Designing a nanobody against Immunity protein 53

Our target is Immunity protein 53 from Paenibacillus, or possibly one domain of it. The site is a patch of strands and adjoining loops, where aromatic and aliphatic side chains lie among several glutamates.

Target sequence: MYSYEEFIEDLNLGHEVEFDLNDFHFLISYNEDGWYCVKQNEEVQLRYNSVEQLISKSKIEGKTIKELWNHIIVTSIF

Starting nanobody: QVQLVESGGGLVQAEGSLRLSCLVSGDISDNYDVGWYRQAPGKQREFVARIDGSGDIEYADSVRGRFTISKDNSKKTLYLQMGSLQPEDTAVYYCRLVSRGFYWGQGTQVTVSS

Predicted complex (target, then binder):
Amino acid sequence: MYSYEEFIEDLNLGHEVEFDLNDFHFLISYNEDGWYCVKQNEEVQLRYNSVEQLISKSKIEGKTIKELWNHIIVTSIF
Amino acid sequence: QVQLVESGGGLVQAEGSLRLSCLVSGDISDNYDVGWYRQAPGKQREFVARIDGSGDIEYADSVRGRFTISKDNSKKTLYLQMGSLQPEDTAVYYCRLVSRGFYWGQGTQVTVSS
């Protein structure tokens, strides 16, 4: 029941999100340098100035989070 | 492999103080984010305080002015100095590291009695 639109709203409110995709675990978070999406056990690759830029530009194996949404399971919201 | 171990929790009376420690072991990058989160019974885990890789610090509004985050890079230890504690600060406190991946500690219980 947790929708993509609710996910975007939570990020815009400043919440952090953990999710699973294909047996891998990810974190969406931010700091003073920007927003990022990081896979467990990998370095943060890129940071973005906004949630909108993160969502439109961040790719997991060549696809955006929106494109992958039906395969993403949100595990925690902070 | 990276491990985080929290310590310093316990029972304290309202208006009291505690200092939490988080010992980081393993191979981490020089540029990392580290912070404290907490989870009260029946509630979602929430952000408390964070130091980013450039040294910038952020606090949740509920703890600003009462808690102080710091780190000692030579000891690979993150600290949370908690003052003016209230019963609503009762929670399990977790440290989190974002470096080559992200990692959580096991948590340390803080209980503030009235």

Numbering runs sequentially along each chain, without an antibody scheme. Every structure and verdict here comes from computation, with no affinity measured.

At the start, the binder's CDR3 lies across the target's strands and reaches the loop from Q40 to E43. CDR1 and CDR2 meet the target's N31 and E32, while the framework touches its E16, E18 and F78. Every change is to the binder, and we compare each design with the parent, the best design so far.

We begin with R96K in CDR3, which is predicted to be strongly deleterious. The arginine forms a salt bridge with the target's E16, and with lysine the complex cannot be modelled reliably. Since the charge is preserved, arginine's reach and flat, hydrogen-bonding tip probably matter.

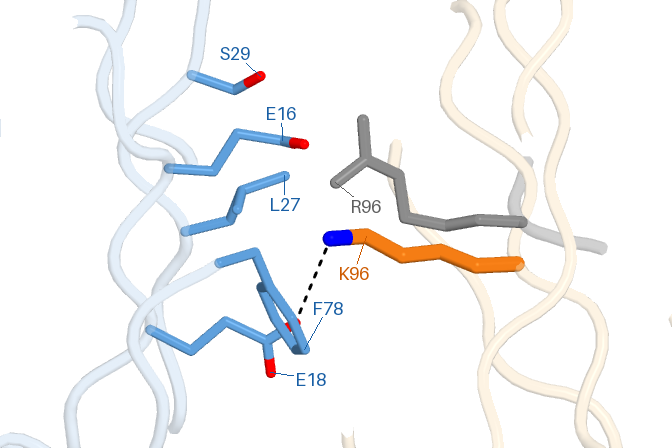
R96K near the target's E16, E18 and L27, with the old side chain gray, the new one orange and target residues blue. Dashes in these pictures mark polar contacts in a single prediction; the description keeps to bonds found in a majority of the models.

Further along CDR3, G101A is predicted to bind far more weakly. The glycine makes a main-chain hydrogen bond with the backbone of the target's E42. Adding just a methyl group leaves no dependable pose, suggesting a tight fit or a backbone shape that favors glycine.

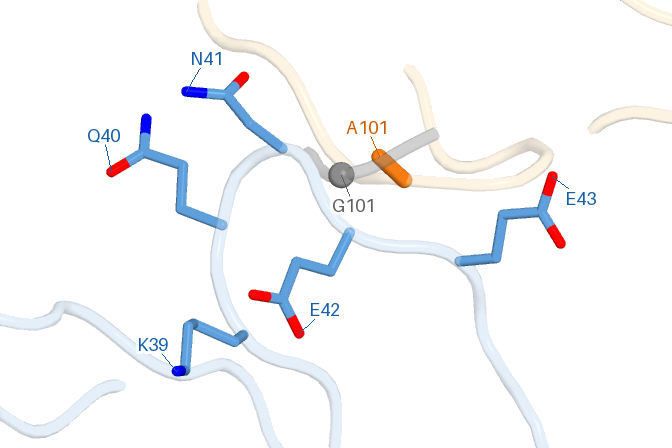
G101A beside the target loop from K39 to E43.

With G101Y, the predicted effect is also severely deleterious. A ring could offer new contact surface, but the binder finds no convincing placement. Whether the side chain is small or large, it seems to interfere with the close approach to the target's E42.

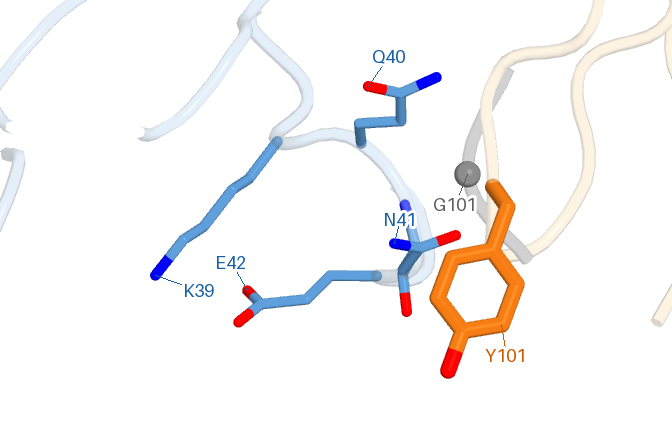
G101Y laid onto the parent's pose, near the target's K39 to E42.

Next door, F102W is predicted to bind far more tightly. The phenylalanine rests against the target's H25, F26, L27 and V38 to Q40. Tryptophan keeps much of that footprint, adds contact and a hydrogen bond with the target's E18, and bonds to Q40 through its backbone. A broad ring with an NH donor plausibly suits this oily patch with an acidic edge. Elsewhere, the binder's Q44 now meets the target's I77 and F78. This design becomes the parent.

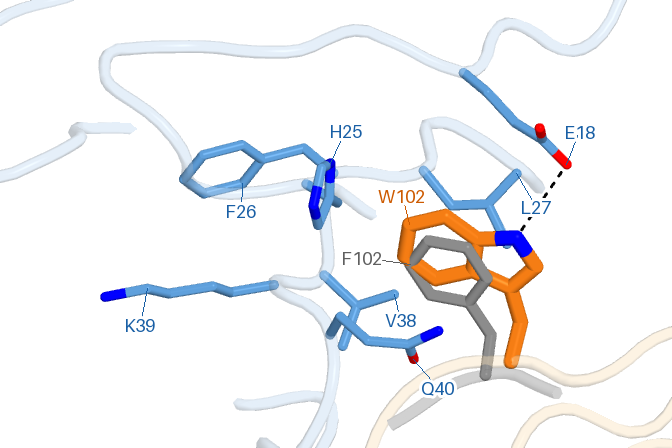
F102W among the target's E18, H25, L27, V38 and Q40.

In CDR2, R50I is predicted to be highly deleterious. The parent's arginine lies against the target's Y30, and isoleucine yields no trustworthy complex. A short, branched side chain may be a poor substitute for a long, charged one, though that contact hardly explains so large a loss.

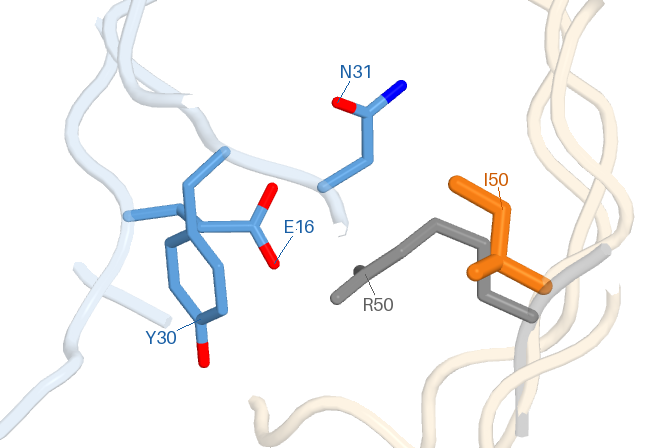
R50I near the target's E16, Y30 and N31.

Pairing CDR1 and CDR3 changes, D33N+R100G is predicted to bind much more weakly. The binder's D33 hydrogen-bonds to the target's N31, while its R100 forms a salt bridge with E43 and a backbone bond with N41. Both positions lose their charge, no reliable pose emerges, and this design cannot tell us which change is responsible.

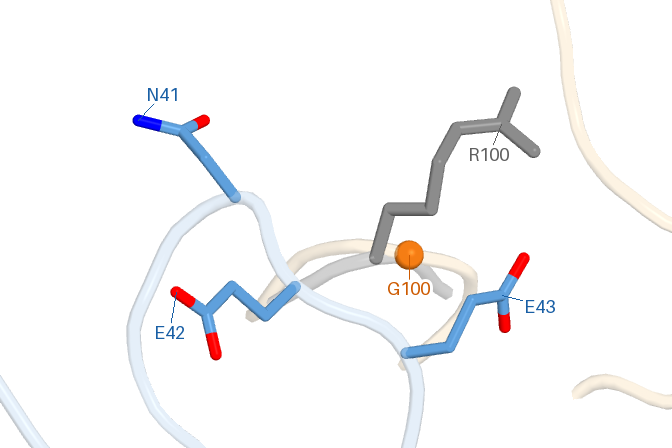
R100G laid onto the parent's pose, beside the target's N41, E42 and E43.

For G101I+W102F, the prediction is a strongly deleterious effect. It puts a branched side chain where glycine meets the target's E42 and removes the ring NH that can bond to E18. The binding mode becomes uncertain. Either change could hurt, given what we have seen at these positions.

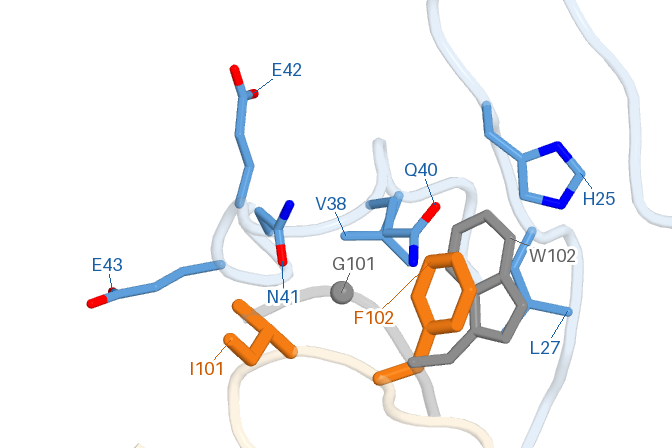
G101I+W102F near the target's H25, L27, V38 and Q40 to E43.

Back in CDR2, D52S is predicted to be beneficial. The aspartate touches the target's N31 but sits near a like charge, the target's D33. Serine keeps the N31 contact and hydrogen-bonds to the target's E32, as the binder's S54 now does too. Trading an acid for a small hydroxyl probably suits this negative loop, even though the binder's D56 moves close to E32. We carry D52S forward.

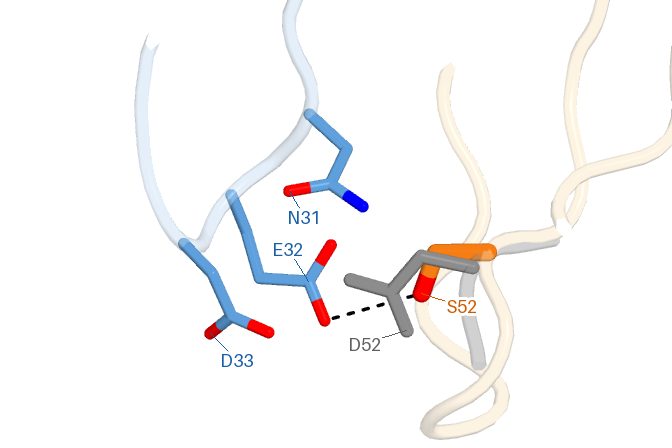
D52S beside the target's N31, E32 and D33.

V34Q, in CDR1, is predicted to be neutral. Neither side chain makes lasting contact with the target. Other contacts shift, with the binder's R50 gaining a salt bridge to the target's E16 and its Q44 letting go of I77, but there is no net gain and the parent stays.

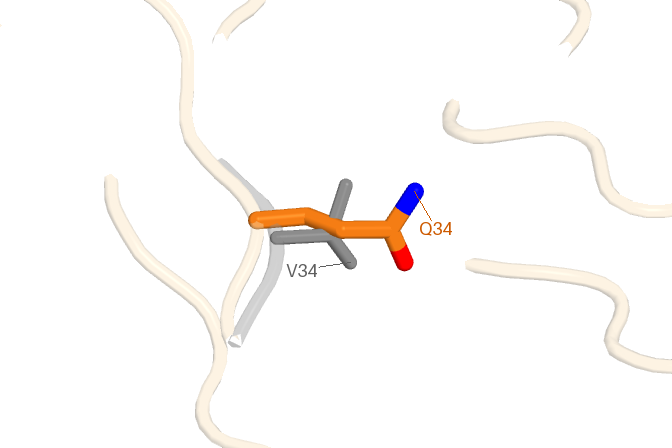
V34Q, with no target residue close enough to be drawn.

Reversing an earlier change, W102F is predicted to bind far more weakly. Phenylalanine still covers much of the same target surface, but the hydrogen bonds to E18 and Q40 disappear. The binder's R96 and R100 also lose bonds to the target's S29 and N41, respectively. Aromatic contact alone apparently cannot match what tryptophan supplies.

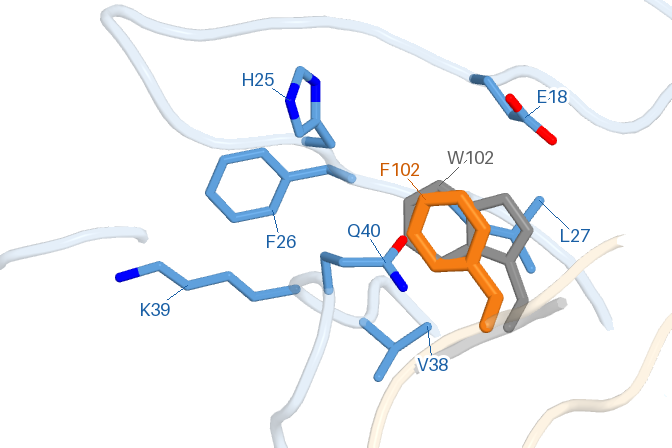
W102F among the target's E18, H25, L27, K39 and Q40.

Two CDR2 changes together, R50P+S54R, are predicted to be very deleterious. The binder's R50 touches the target's N31 in this parent, whereas proline has no regular partner. Arginine at 54 reaches N31 but gives up serine's hydrogen bond to E32. Proline might also distort the backbone, and we cannot divide the blame.

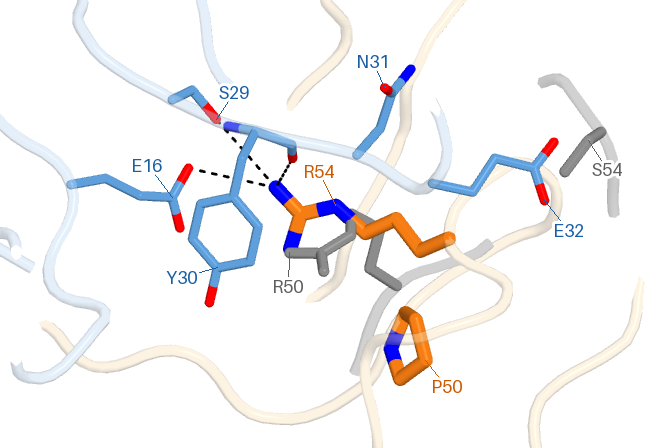
R50P+S54R near the target's E16, Y30, N31 and E32, with the old binder laid onto the new pose.

D33Y+R50Y is predicted to bind much more weakly as well. Both original residues contact the target's N31, the aspartate through a hydrogen bond, and the variant has no credible docking position. Two bulky rings may crowd this polar loop, although neither is tested alone.

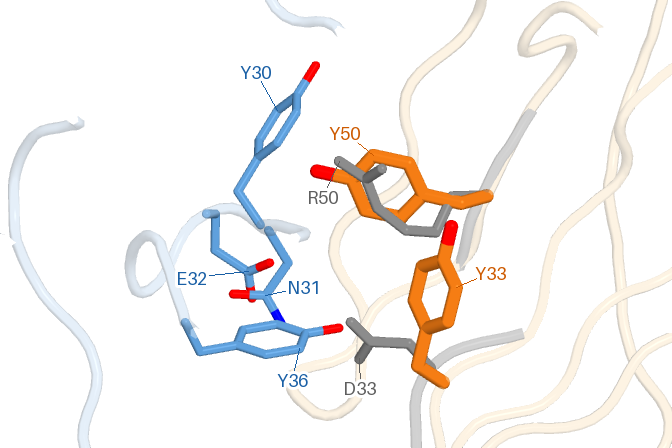
D33Y+R50Y laid onto the parent's pose, near the target's Y30, N31, E32 and Y36.

In CDR3, R100D+Y103R is predicted to be sharply deleterious. The binder's R100 pairs with the target's E43, while its Y103 only grazes N41. The new complex is too uncertain to read. Placing an acid beside the target's E42 and E43 is a plausible cause, but the new arginine may contribute.

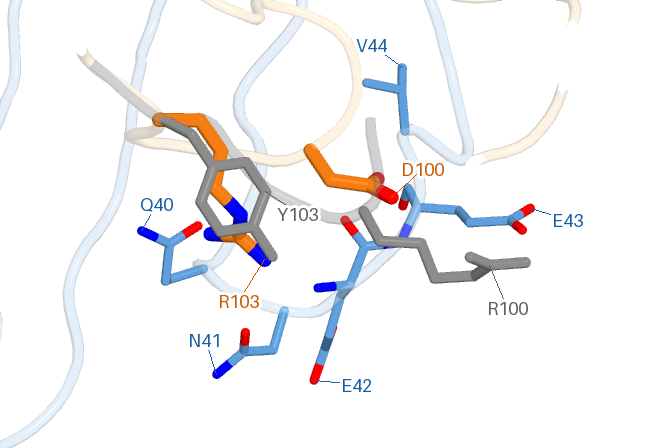
R100D+Y103R laid onto the parent's pose, beside the target's Q40 to V44.

Now take V34Q+E58I, which is predicted to bind more tightly. Glutamine at 34 still has no steady partner. In CDR2, glutamate at 58 merely brushes the target's Y30, whereas isoleucine settles against it. The binder's F47 also gains contact with the target's F78, and its R50 pairs with E16, while its Q44 leaves I77. Because V34Q alone is neutral on the same parent, E58I probably supplies the gain, giving an aromatic ring a hydrophobic neighbor. Both changes enter the new parent.

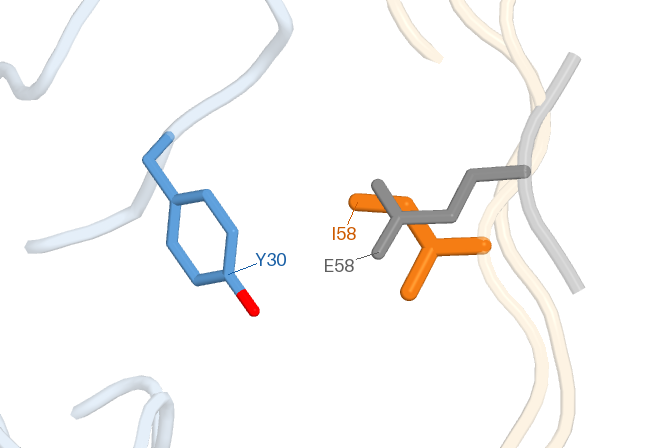
E58I beside the target's Y30.

W102N is predicted to be deleterious. Asparagine preserves the hydrogen bonds to the target's E18 and Q40, but of the tryptophan's broad nonpolar footprint only the L27 contact remains. Taken with the phenylalanine results, this suggests that the position needs both hydrogen bonding and a large surface.

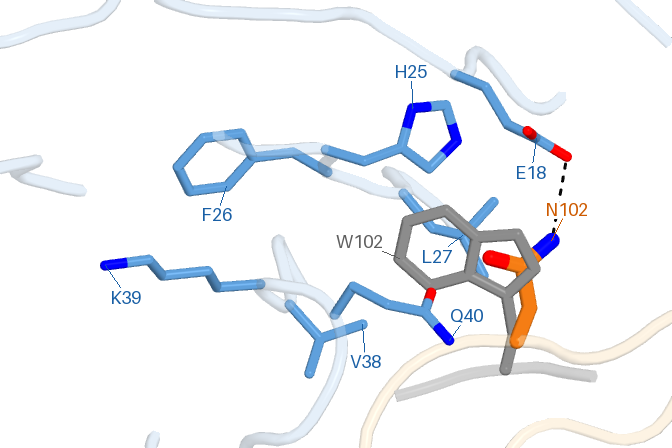
W102N among the target's E18, H25, F26, L27 and Q40.

The predicted effect of D56S+R100G is neutral. Serine at 56 keeps contact with the target's E32 without the charge repulsion. Glycine at 100 loses the salt bridge to the target's E43, but its backbone bonds to N41 and E43. The changes may offset each other. That salt bridge looks dispensable here, which casts some suspicion on D33N in the earlier pair, although the parent differs. We keep neither change.

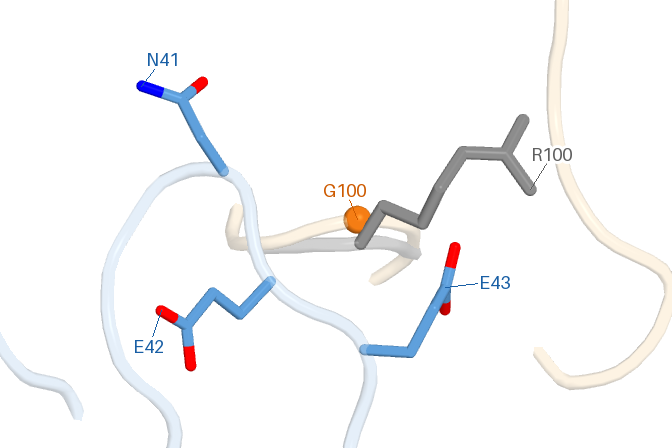
R100G beside the target's N41, E42 and E43.

With S52D+I58V, the nanobody is predicted to bind more weakly. Aspartate still touches the target's N31, but binder positions 52 and 54 both lose their hydrogen bonds to E32. The shorter valine scarcely reaches the target's Y30. Each change erodes contacts from an earlier gain, though their shares are unknown.

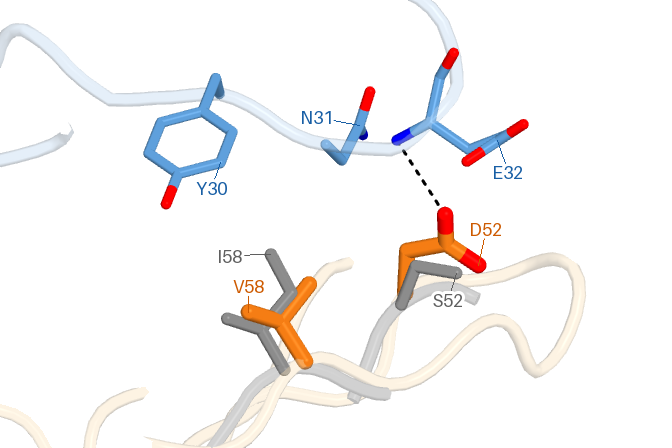
S52D+I58V near the target's Y30, N31 and E32.

Trimming a CDR3 ring with Y103A is predicted to be neutral. The tyrosine makes only glancing contact with the target's N41, and alanine has no persistent contact. This side chain seems to add little, and the parent is unchanged.

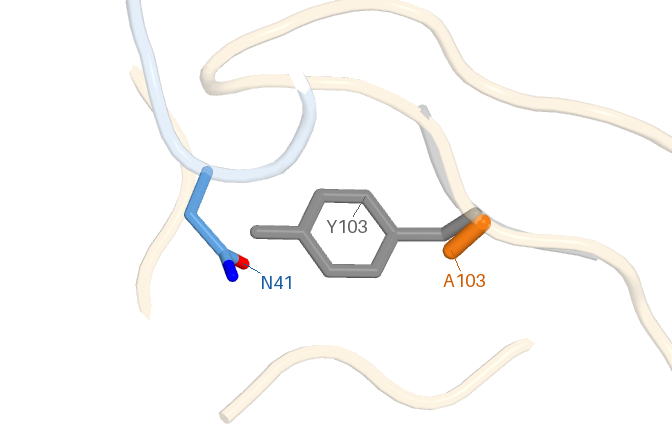
Y103A near the target's N41.

R50L is predicted to bind far more weakly. In this parent, the arginine forms a salt bridge with the target's E16 and hydrogen-bonds to the backbone of Y30. Leucine can do neither and touches N31 instead. The binder's F47 and I58 also lose hold of the target's F78 and Y30. Arginine's partners vary between parents, yet every design replacing it fares badly, so its length and charge may help position this whole face.

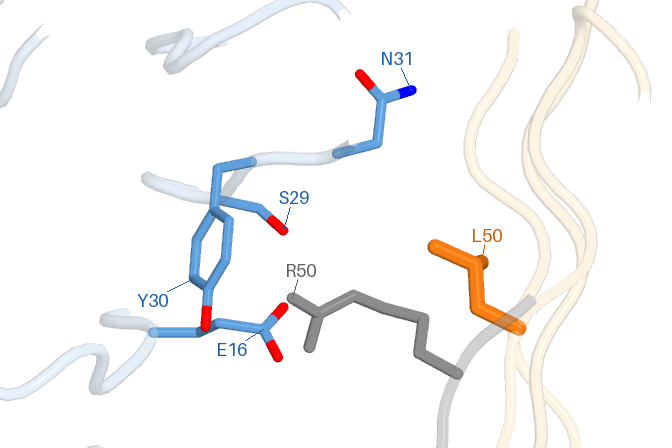
R50L near the target's E16, S29, Y30 and N31.

The best design overall therefore carries V34Q+D52S+E58I+F102W. It is predicted to bind far more tightly than the starting nanobody, and its interface is modelled with confidence.

Final nanobody: QVQLVESGGGLVQAEGSLRLSCLVSGDISDNYDQGWYRQAPGKQREFVARISGSGDIIYADSVRGRFTISKDNSKKTLYLQMGSLQPEDTAVYYCRLVSRGWYWGQGTQVTVSS

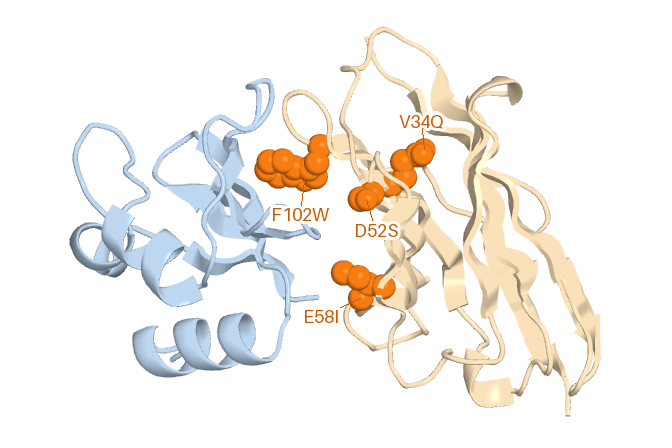
The whole final complex, with the target pale blue, the binder pale orange and the side chains that differ from the start as orange spheres.

So what does this target want from a binder? The predictions favor tryptophan at 102, covering the target's H25, F26, L27 and V38 while hydrogen-bonding to E18. They favor glycine at 101 against the backbone of the target's E42, and arginines at 50 and 96 facing its E16. In CDR2, they favor a small hydroxyl at 52 for the target's E32 and a hydrophobic side chain at 58 long enough to reach Y30, as isoleucine does. The binder's D33 and S54 are worth keeping for their bonds to the target's N31 and E32, although neither is changed in isolation.

Binder positions 34 and 103 tolerate glutamine and alanine, respectively, and 100 accepts glycine alongside D56S. The predictions argue against adding a side chain at 101, shrinking 102 or removing its hydrogen-bond donor, replacing the arginine at 50 or 96, and placing an acid at 52, or probably at 100, next to the target's negatively charged loops.